The binder, a nanobody, covered a largely helical surface of the colicin D immunity protein domain-containing protein from Xanthomonas. This surface mixed hydrophobic and charged side chains and extended into neighbouring loops.

Target sequence: MSFPDQITLDESMKLCLLYFERALRSSVMSPEEIYEEFGAHSGVAWELRQELLCGEALIDWDGMAAEQKIAVSRFISILKDMPLSAFSGEGLKDLLDPSWDIFRESANSFMIKDDMEGAG

Starting nanobody sequence: QVQLVESGGGLVQPGGSLRLSCAASGFIFVILRAGWYRQAPGKQRELVARFNFLGFFYYADSVKGRFTISGDNAKNTVYLQMNSLKPEDTAVYYCNALVVLDESSLSASKYWGQGTQVTVSS

Folding the sequences together gives this model.
């Protein structure tokens, strides 16, 4: 029983959040670290984008704070506006595209703020 | 701990079919993501097919329409049905899964199989 037919809606959304958070943590690593983390293949940038876009499910979830929903919505918007040059199937080179720097800066700033608050 | 074991590889003629299996040993609470990668000699490993628990599916362009990924929850097994095989599909195929082992922790771990050889040749 690996699927949500025995899982509450709330538990399902917490799993979605876990999945999205892992992708976000990967996105703030160096391009080389991301490339290796995803198995060093030509489509790594596209794969990372897919995982981050699964976060769209969280925007309508009552268990997420309004501020977090705004942050996720921003990440989704940035991802959807990124140029094709960031996803050209050239592996590590895609991750070096400047548009990933914009995303990474936003994601890193959000995660640093969250870690400081969580650590207390 | 979980181990992923691939099986079903082998030698097949062009146009033939194979079904790869990736069986998980041990208990899994939920599979968040599972997929198949392949690597031919001298080439980069590439993602072939993948799905996640939200119902998203991905297939590499080179295999669309020919390969199908699926799962069997009762057996903790992921399959890759490969039809209309071509010499270019020759590679070692690896299973990869991101899983949550324990409902109480909701902590995810990633596992790789050791690979199974697929050879498409006359």
């Amino acid at each position: 029983m690996s699927f949500p037919d025995q899982i509450t809606l709330d538990e399902s959304m917490k799993l979605c959040l876990l999945y999205f958070e892992r992708a976000l943590r990967s996105s703030v690593m160096s391009p080389e670290e991301i490339y290796e983390e995803f198995g060093a293949h030509s489509g790594v940038a596209w794969e990372l984008r897919q995982e981050l876009l699964c976060g769209e499910a969280l925007i309508d979830w009552d268990g997420m704070a309004a501020e977090q929903k705004i942050a996720v919505s921003r990440f989704i918007s940035i991802l959807k506006d990124m140029p094709l040059s960031a996803f050209s199937g050239e592996g590590l080179k895609d991750l070096l595209d400047p548009s990933w720097d914009i995303f990474r800066e936003s994601a890193n700033s959000f995660m640093i703020k969250d870690d400081m608050e969580g650590a207390g | 701990q979980v181990q992923l074991v691939e099986s079903g590889g082998g030698l097949v003629q062009p146009g033939g079919s194979l079904r790869l299996s990736c069986a998980a040993s041990g208990f899994i609470f939920v599979i968040l993501r599972a997929g198949w990668y392949r690597q031919a000699p001298g080439k980069q490993r590439e993602l072939v097919a993948r799905f996640n628990f939200l119902g998203f599916f991905y297939y590499a362009d080179s295999v669309k329409g020919r390969f199908t990924i699926s799962g069997d929850n009762a057996k903790n097994t992921v399959y890759l049905q490969m039809n209309s095989l071509k010499p270019e599909d020759t590679a070692v195929y690896y299973c990869n899964a991101l899983v949550v082992l324990d409902e109480s922790s909701l902590s995810a771990s990633k596992y790789w199989g050791q690979g199974t050889q697929v050879t498409v040749s006359s």

Numbering is sequential along each chain and follows no antibody scheme. Residues belong to the binder unless marked as the target's. Initially, CDR1 lay against target I7, L15 and Y19, CDR2 reached as far as target W46, E47 and C54, and CDR3 met target L15, Y19, R22 and E37.

Each candidate carried one substitution in the working design, the best sequence up to that point. All structures, and all judgements of stronger, weaker or unchanged binding, came from computation rather than experiment.

## Candidate 1: F56M

F56, in CDR2, only grazed target Q50. Replacing it with methionine left predicted binding about the same, and the starting sequence was retained. M56 rested against target C54, a contact that apparently added little.

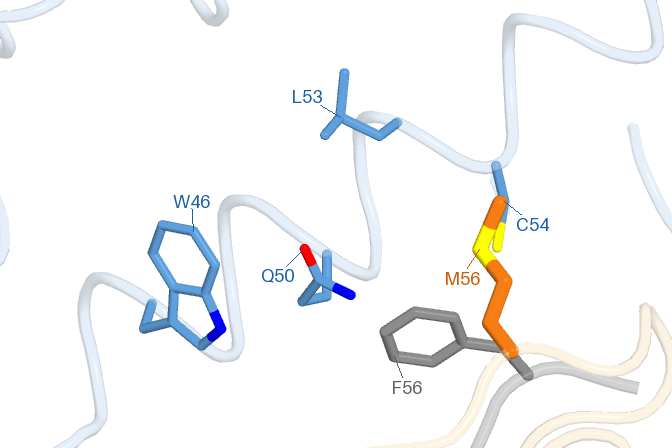
F56M beside target W46, Q50 and C54, with the old side chain in gray, the new one in orange and target residues in blue. Here and below, any dashes link polar atoms that lie close in one sampled model; only those that persist from model to model count as bonds in the text.

## Candidate 2: F53G

This substitution removed a CDR2 ring that lay against target L15, C16 and Y19. The candidate was predicted to bind far more tightly and became the working design.

The nanobody shifted, and the backbones of G53 and L32 both formed hydrogen bonds to target Y19. R33 left that tyrosine to contact target F38 and form a salt bridge with target E37, while L32 and Y37 lost touch with target L15 and H41, respectively. Despite its own contacts, the bulky ring had probably prevented a better overall fit.

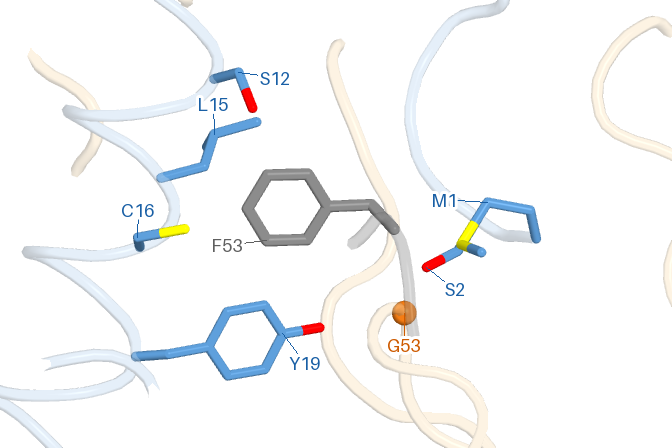
F53G with target L15, C16 and Y19.

## Candidate 3: N52F

N52, in CDR2, formed a hydrogen bond to target Q50. With phenylalanine there, the modelled interface deteriorated sharply, and asparagine was kept. No reliable binding arrangement emerged, so the cause could only be inferred: a large ring could not replace the amide's hydrogen bond and may have crowded a polar site.

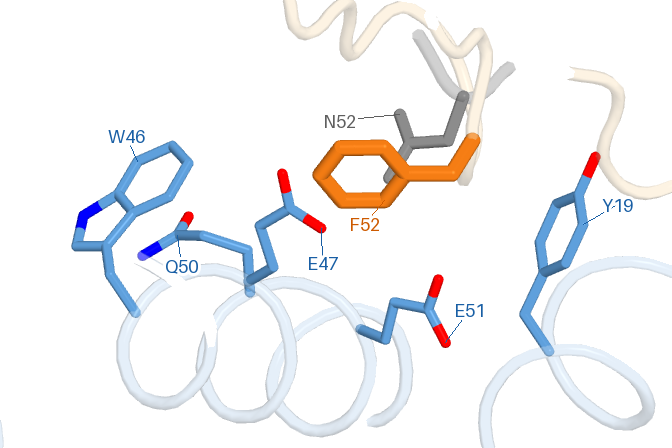
N52F with target W46, E47, Q50 and E51.

## Candidate 4: G55Q

Glutamine replaced G55, a CDR2 residue in marginal contact with target Q50. Predicted binding hardly changed, so glycine stayed. Q55 merely brushed target S2 and Q50. A new hydrogen bond from N52 to target E51 may have been offset by losses elsewhere, including the salt bridge between K110 and target E37.

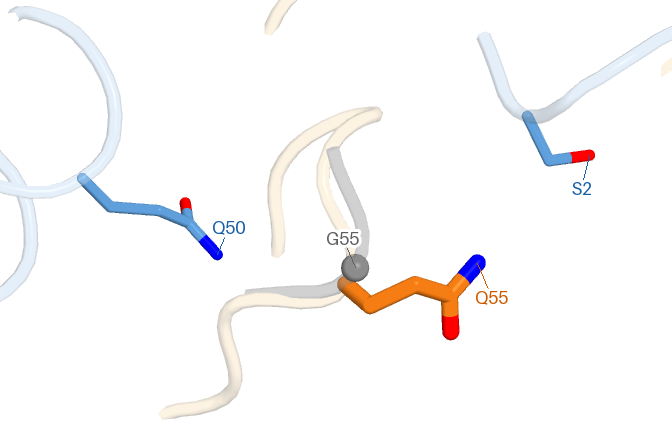
G55Q with target S2 and Q50.

## Candidate 5: G55A

Alanine added just a methyl group at the same position beside target Q50. The modelled interface held steady, and the substitution was not adopted. A55 remained at the fringe of that residue. N52 gained a hydrogen bond to target E51 and F56 met target W46, without evident benefit.

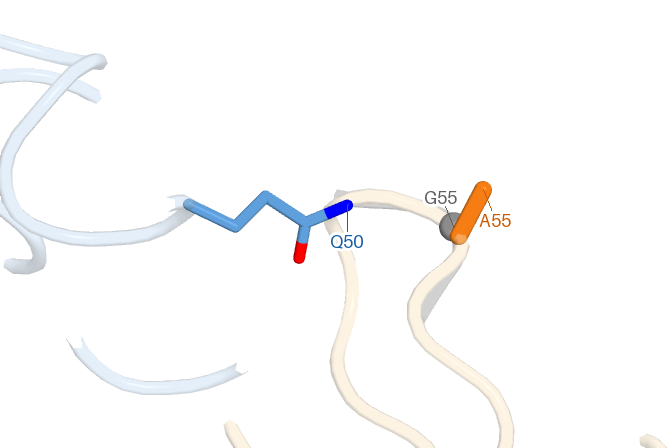
G55A with target Q50.

## Candidate 6: F56L

Since the shift, F56 had rested on target H41 and E47. Exchanging it for leucine gave a candidate predicted to bind more weakly, which was set aside. L56 touched target E47 and Q50 but no longer H41, and framework residue N73 lost a hydrogen bond to the backbone of target F3.

The flat phenyl ring probably suited the histidine better. The earlier tolerance of methionine was consistent with this, since F56 had then made almost no contact.

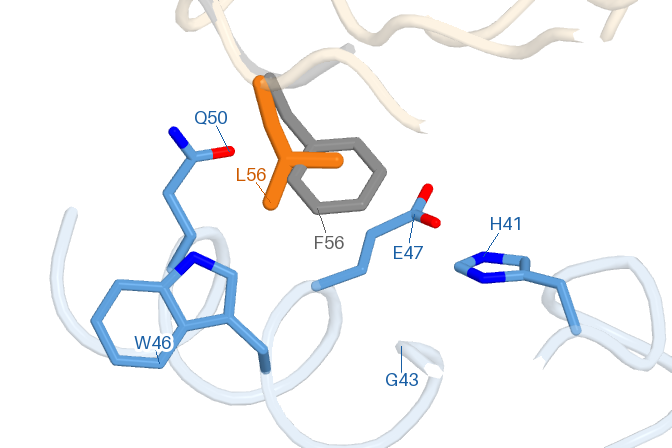
F56L with target H41, E47 and Q50.

## Candidate 7: Y58L

Y58, another CDR2 aromatic residue, also leaned on target H41. Leucine in its place was predicted to bind far more weakly, and tyrosine remained. The candidate could not be placed on the target with confidence. A shorter, branched side chain may have been unable to reproduce the contact between the rings.

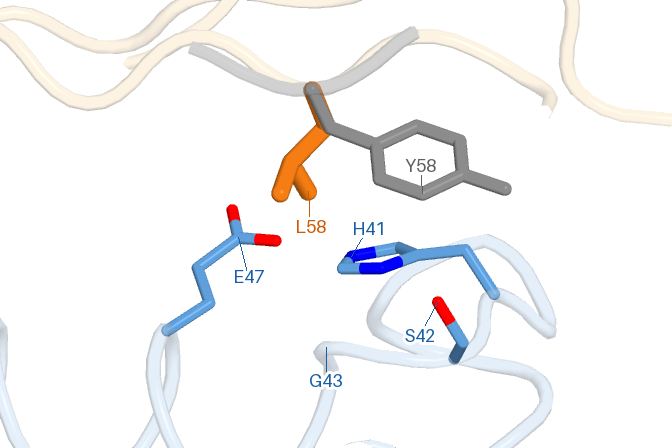
Y58L laid onto the earlier design's pose, with target H41, S42, G43 and E47.

## Candidate 8: G55T

Threonine introduced a hydroxyl group where G55 had skirted target Q50. Predicted binding was essentially unchanged, and the working design stood. T55 formed a hydrogen bond to target Q50, as did N52 to target E51, but K110 lost its salt bridge to target E37. Three tolerated replacements suggested that little depended on this side chain.

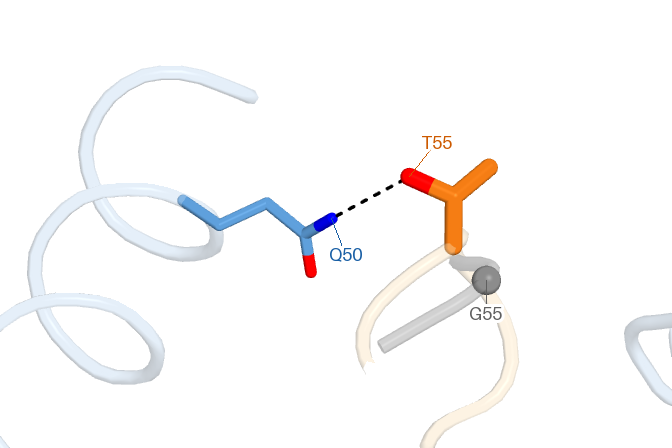
G55T with target Q50.

## Candidate 9: L98I

L98, in CDR3, lay against target R22. Its isomer isoleucine neither improved nor worsened the modelled interface appreciably, so leucine was retained. I98 scarcely reached the arginine, suggesting that close packing there was dispensable.

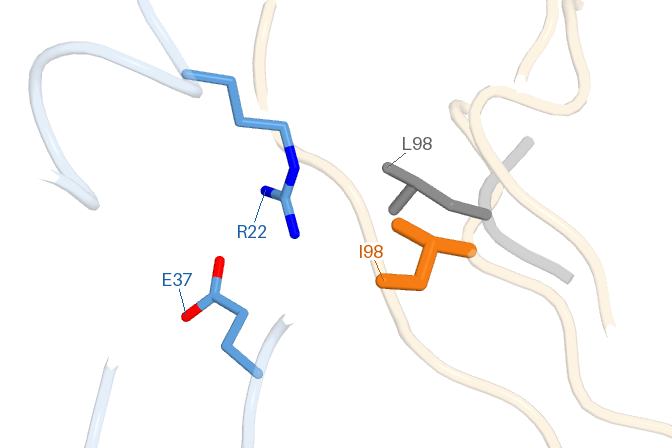
L98I with target R22 and E37.

## Candidate 10: L54V

Valine shortened L54, a CDR2 residue that nestled among target Y19, Q50, E51 and C54 and bonded through its backbone to target Q50. The candidate was predicted to bind about equally well and was not carried forward.

V54 kept only the contacts with target Y19 and C54, while N52 switched its hydrogen bond from target Q50 to E51. The remaining hydrophobic contacts, together with this rearrangement, may have been sufficient.

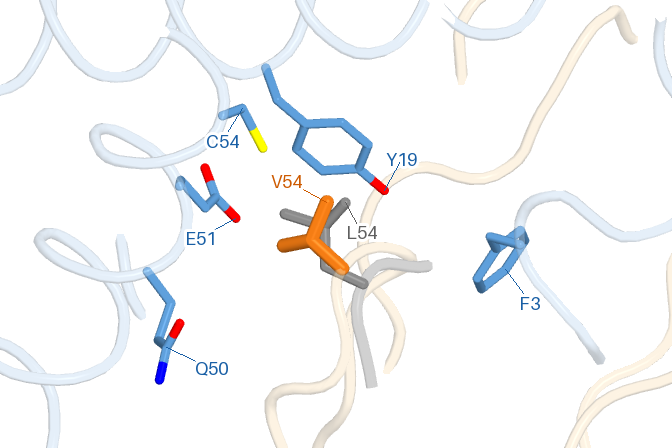
L54V with target Y19, Q50, E51 and C54.

## Candidate 11: Y58N

A small polar amide replaced the Y58 ring that rested on target H41. The modelled interface deteriorated greatly, and the substitution was rejected. As with leucine, no dependable placement was found. Since neither an aliphatic nor a polar replacement served, the ring's size and shape were probably important.

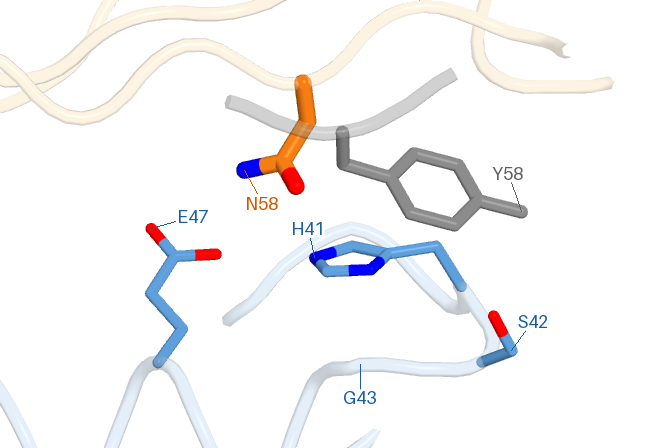
Y58N with target H41, S42, G43 and E47.

## Candidate 12: S104D

S104, in CDR3, had no consistent contact with the target. With aspartate there, the nanobody was predicted to bind more tightly, and S104D joined F53G in the working design.

D104 came just within reach of target K14. Elsewhere, N52 gained a hydrogen bond to target E51, and N73 lost its bond to target F3. Attraction between carboxylate and lysine was a plausible cause, since opposite charges interact even without close contact.

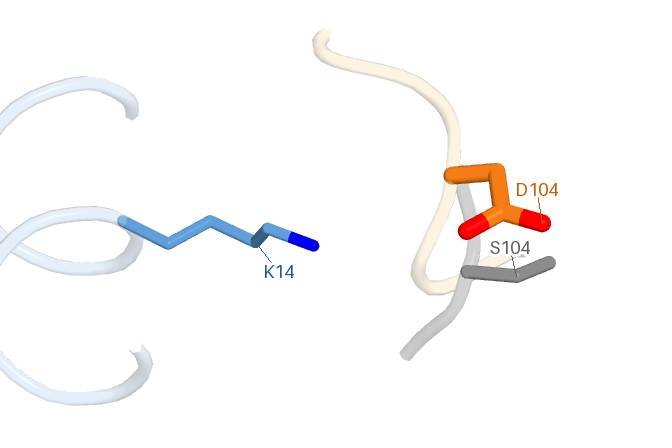
S104D with target K14.

## Candidate 13: E103I

Isoleucine replaced the neighbouring CDR3 residue E103, whose negative charge sat near that of target E11. The modelled interface improved, and this substitution was also carried forward.

I103 fitted against target E11, K14 and L15. D104 now formed a salt bridge with target K14, and F29 gained contacts with target I7 and E11, although L106 lost target L18. The gain probably combined relief of charge repulsion with new nonpolar packing, effects that this candidate could not separate.

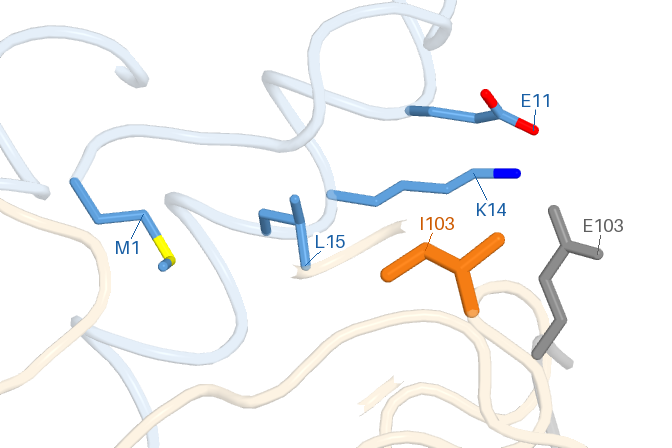
E103I with target E11, K14 and L15.

## Candidate 14: F51V

F51, in CDR2, made only glancing contact with target M1. Valine left predicted binding much as it was, and phenylalanine stayed. V51 had no lasting target contact, while L106 regained target L18. The position appeared to contribute little directly.

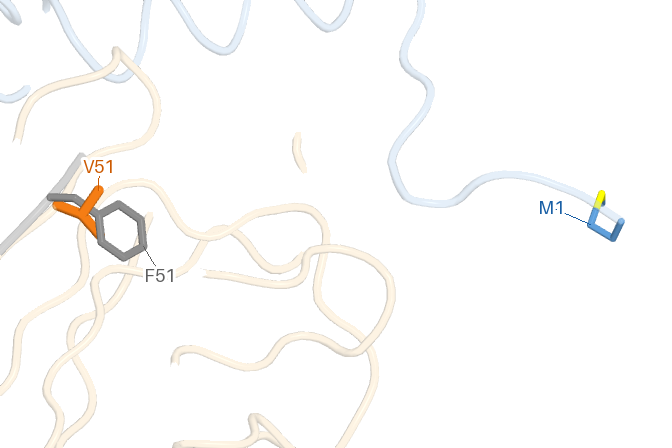
F51V with target M1.

## Candidate 15: N52L

Leucine, similar to asparagine in size but nonpolar, replaced the N52 amide bonded to target Q50. Much weaker binding was predicted, and the candidate was discarded.

L52 settled against target W46 and E47, while R50 lost its contacts with target F38 and framework residue L47 parted from target G39. Together with N52F, this suggested that the site needed a hydrogen-bonding group and that bulk alone did not explain the losses.

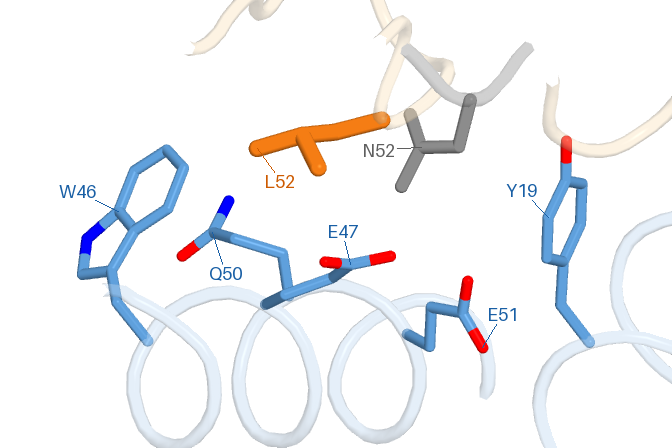
N52L with target W46, E47 and Q50.

## Candidate 16: G53F

This substitution restored the original phenylalanine where the G53 backbone bonded to target Y19. The modelled interface deteriorated, so glycine was kept. F53 lay against target S2 and formed a backbone hydrogen bond with it, but the bond to target Y19 disappeared and L54 lost target F3. This supported the inference that glycine let the backbone approach the tyrosine.

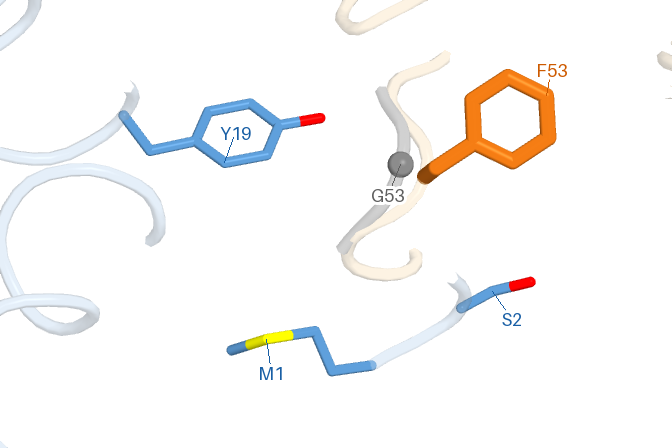
G53F with target M1, S2 and Y19.

## Candidate 17: L98D

Aspartate placed a negative charge where L98 touched target R22. Predicted binding remained comparable, and the working design was unchanged. D98 formed a salt bridge with the arginine, and framework residue Y37 met target G39. The cost of stripping water from the charges may have cancelled their attraction.

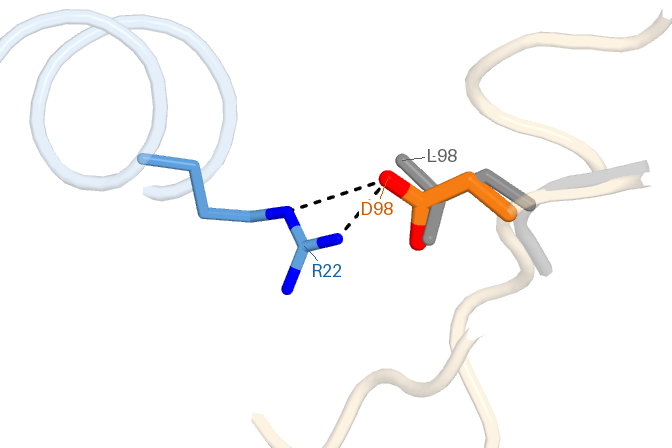
L98D with target R22.

## Candidate 18: L54I

L54 now contacted target F3, Y19, Q50, E51 and C54, with backbone hydrogen bonds to target M1 and Q50. Isoleucine made no appreciable difference to the modelled interface and was not adopted. I54 preserved all of these except the bond to target M1, while A108 lost target R22. As valine had suggested, the site seemed to accept several aliphatic shapes.

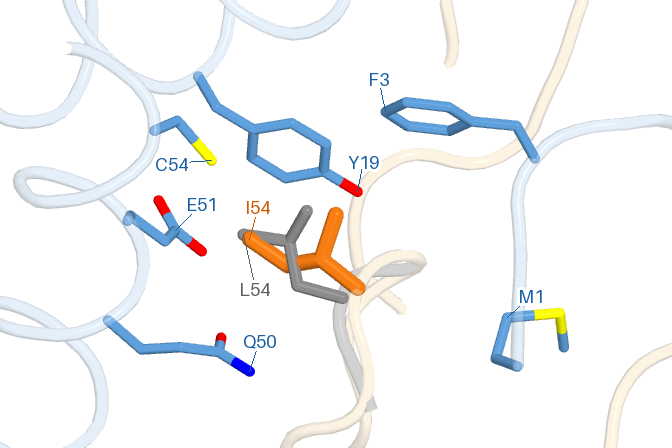
L54I with target F3, Y19, Q50, E51 and C54.

## The resulting design and the target's preferences

The best design was F53G/E103I/S104D, which was predicted to bind far more tightly than the starting nanobody.

Final sequence: QVQLVESGGGLVQPGGSLRLSCAASGFIFVILRAGWYRQAPGKQRELVARFNGLGFFYYADSVKGRFTISGDNAKNTVYLQMNSLKPEDTAVYYCNALVVLDIDSLSASKYWGQGTQVTVSS

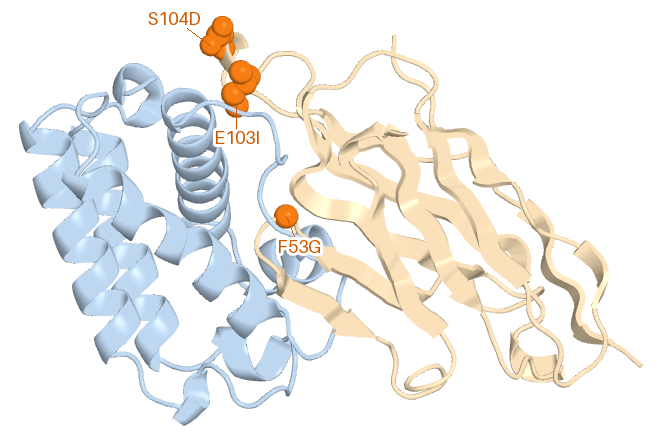
The final complex, with the target in pale blue, the binder in pale orange and the side chains that differ from the start as orange spheres.

The predictions favoured a CDR2 with glycine at 53, allowing a backbone bond to target Y19, and asparagine at 52, bonded to target Q50. They also favoured aromatic rings at 56 and 58 against target H41. In CDR3, they preferred a hydrophobic residue at 103, against target E11, K14 and L15, and an acidic one at 104, paired with target K14. R33 formed salt bridges with target E37 and E51, and R50 with target E47, although neither arginine was varied.

Position 54 accepted each branched aliphatic residue tried, and 51, 55 and 98 tolerated their replacements, with no predicted gain even from a new hydrogen bond or salt bridge. The features to avoid, according to the predictions, were a hydrophobic side chain at 52, a bulky ring at 53, loss of either ring against target H41, and a negative charge at 103 beside target E11.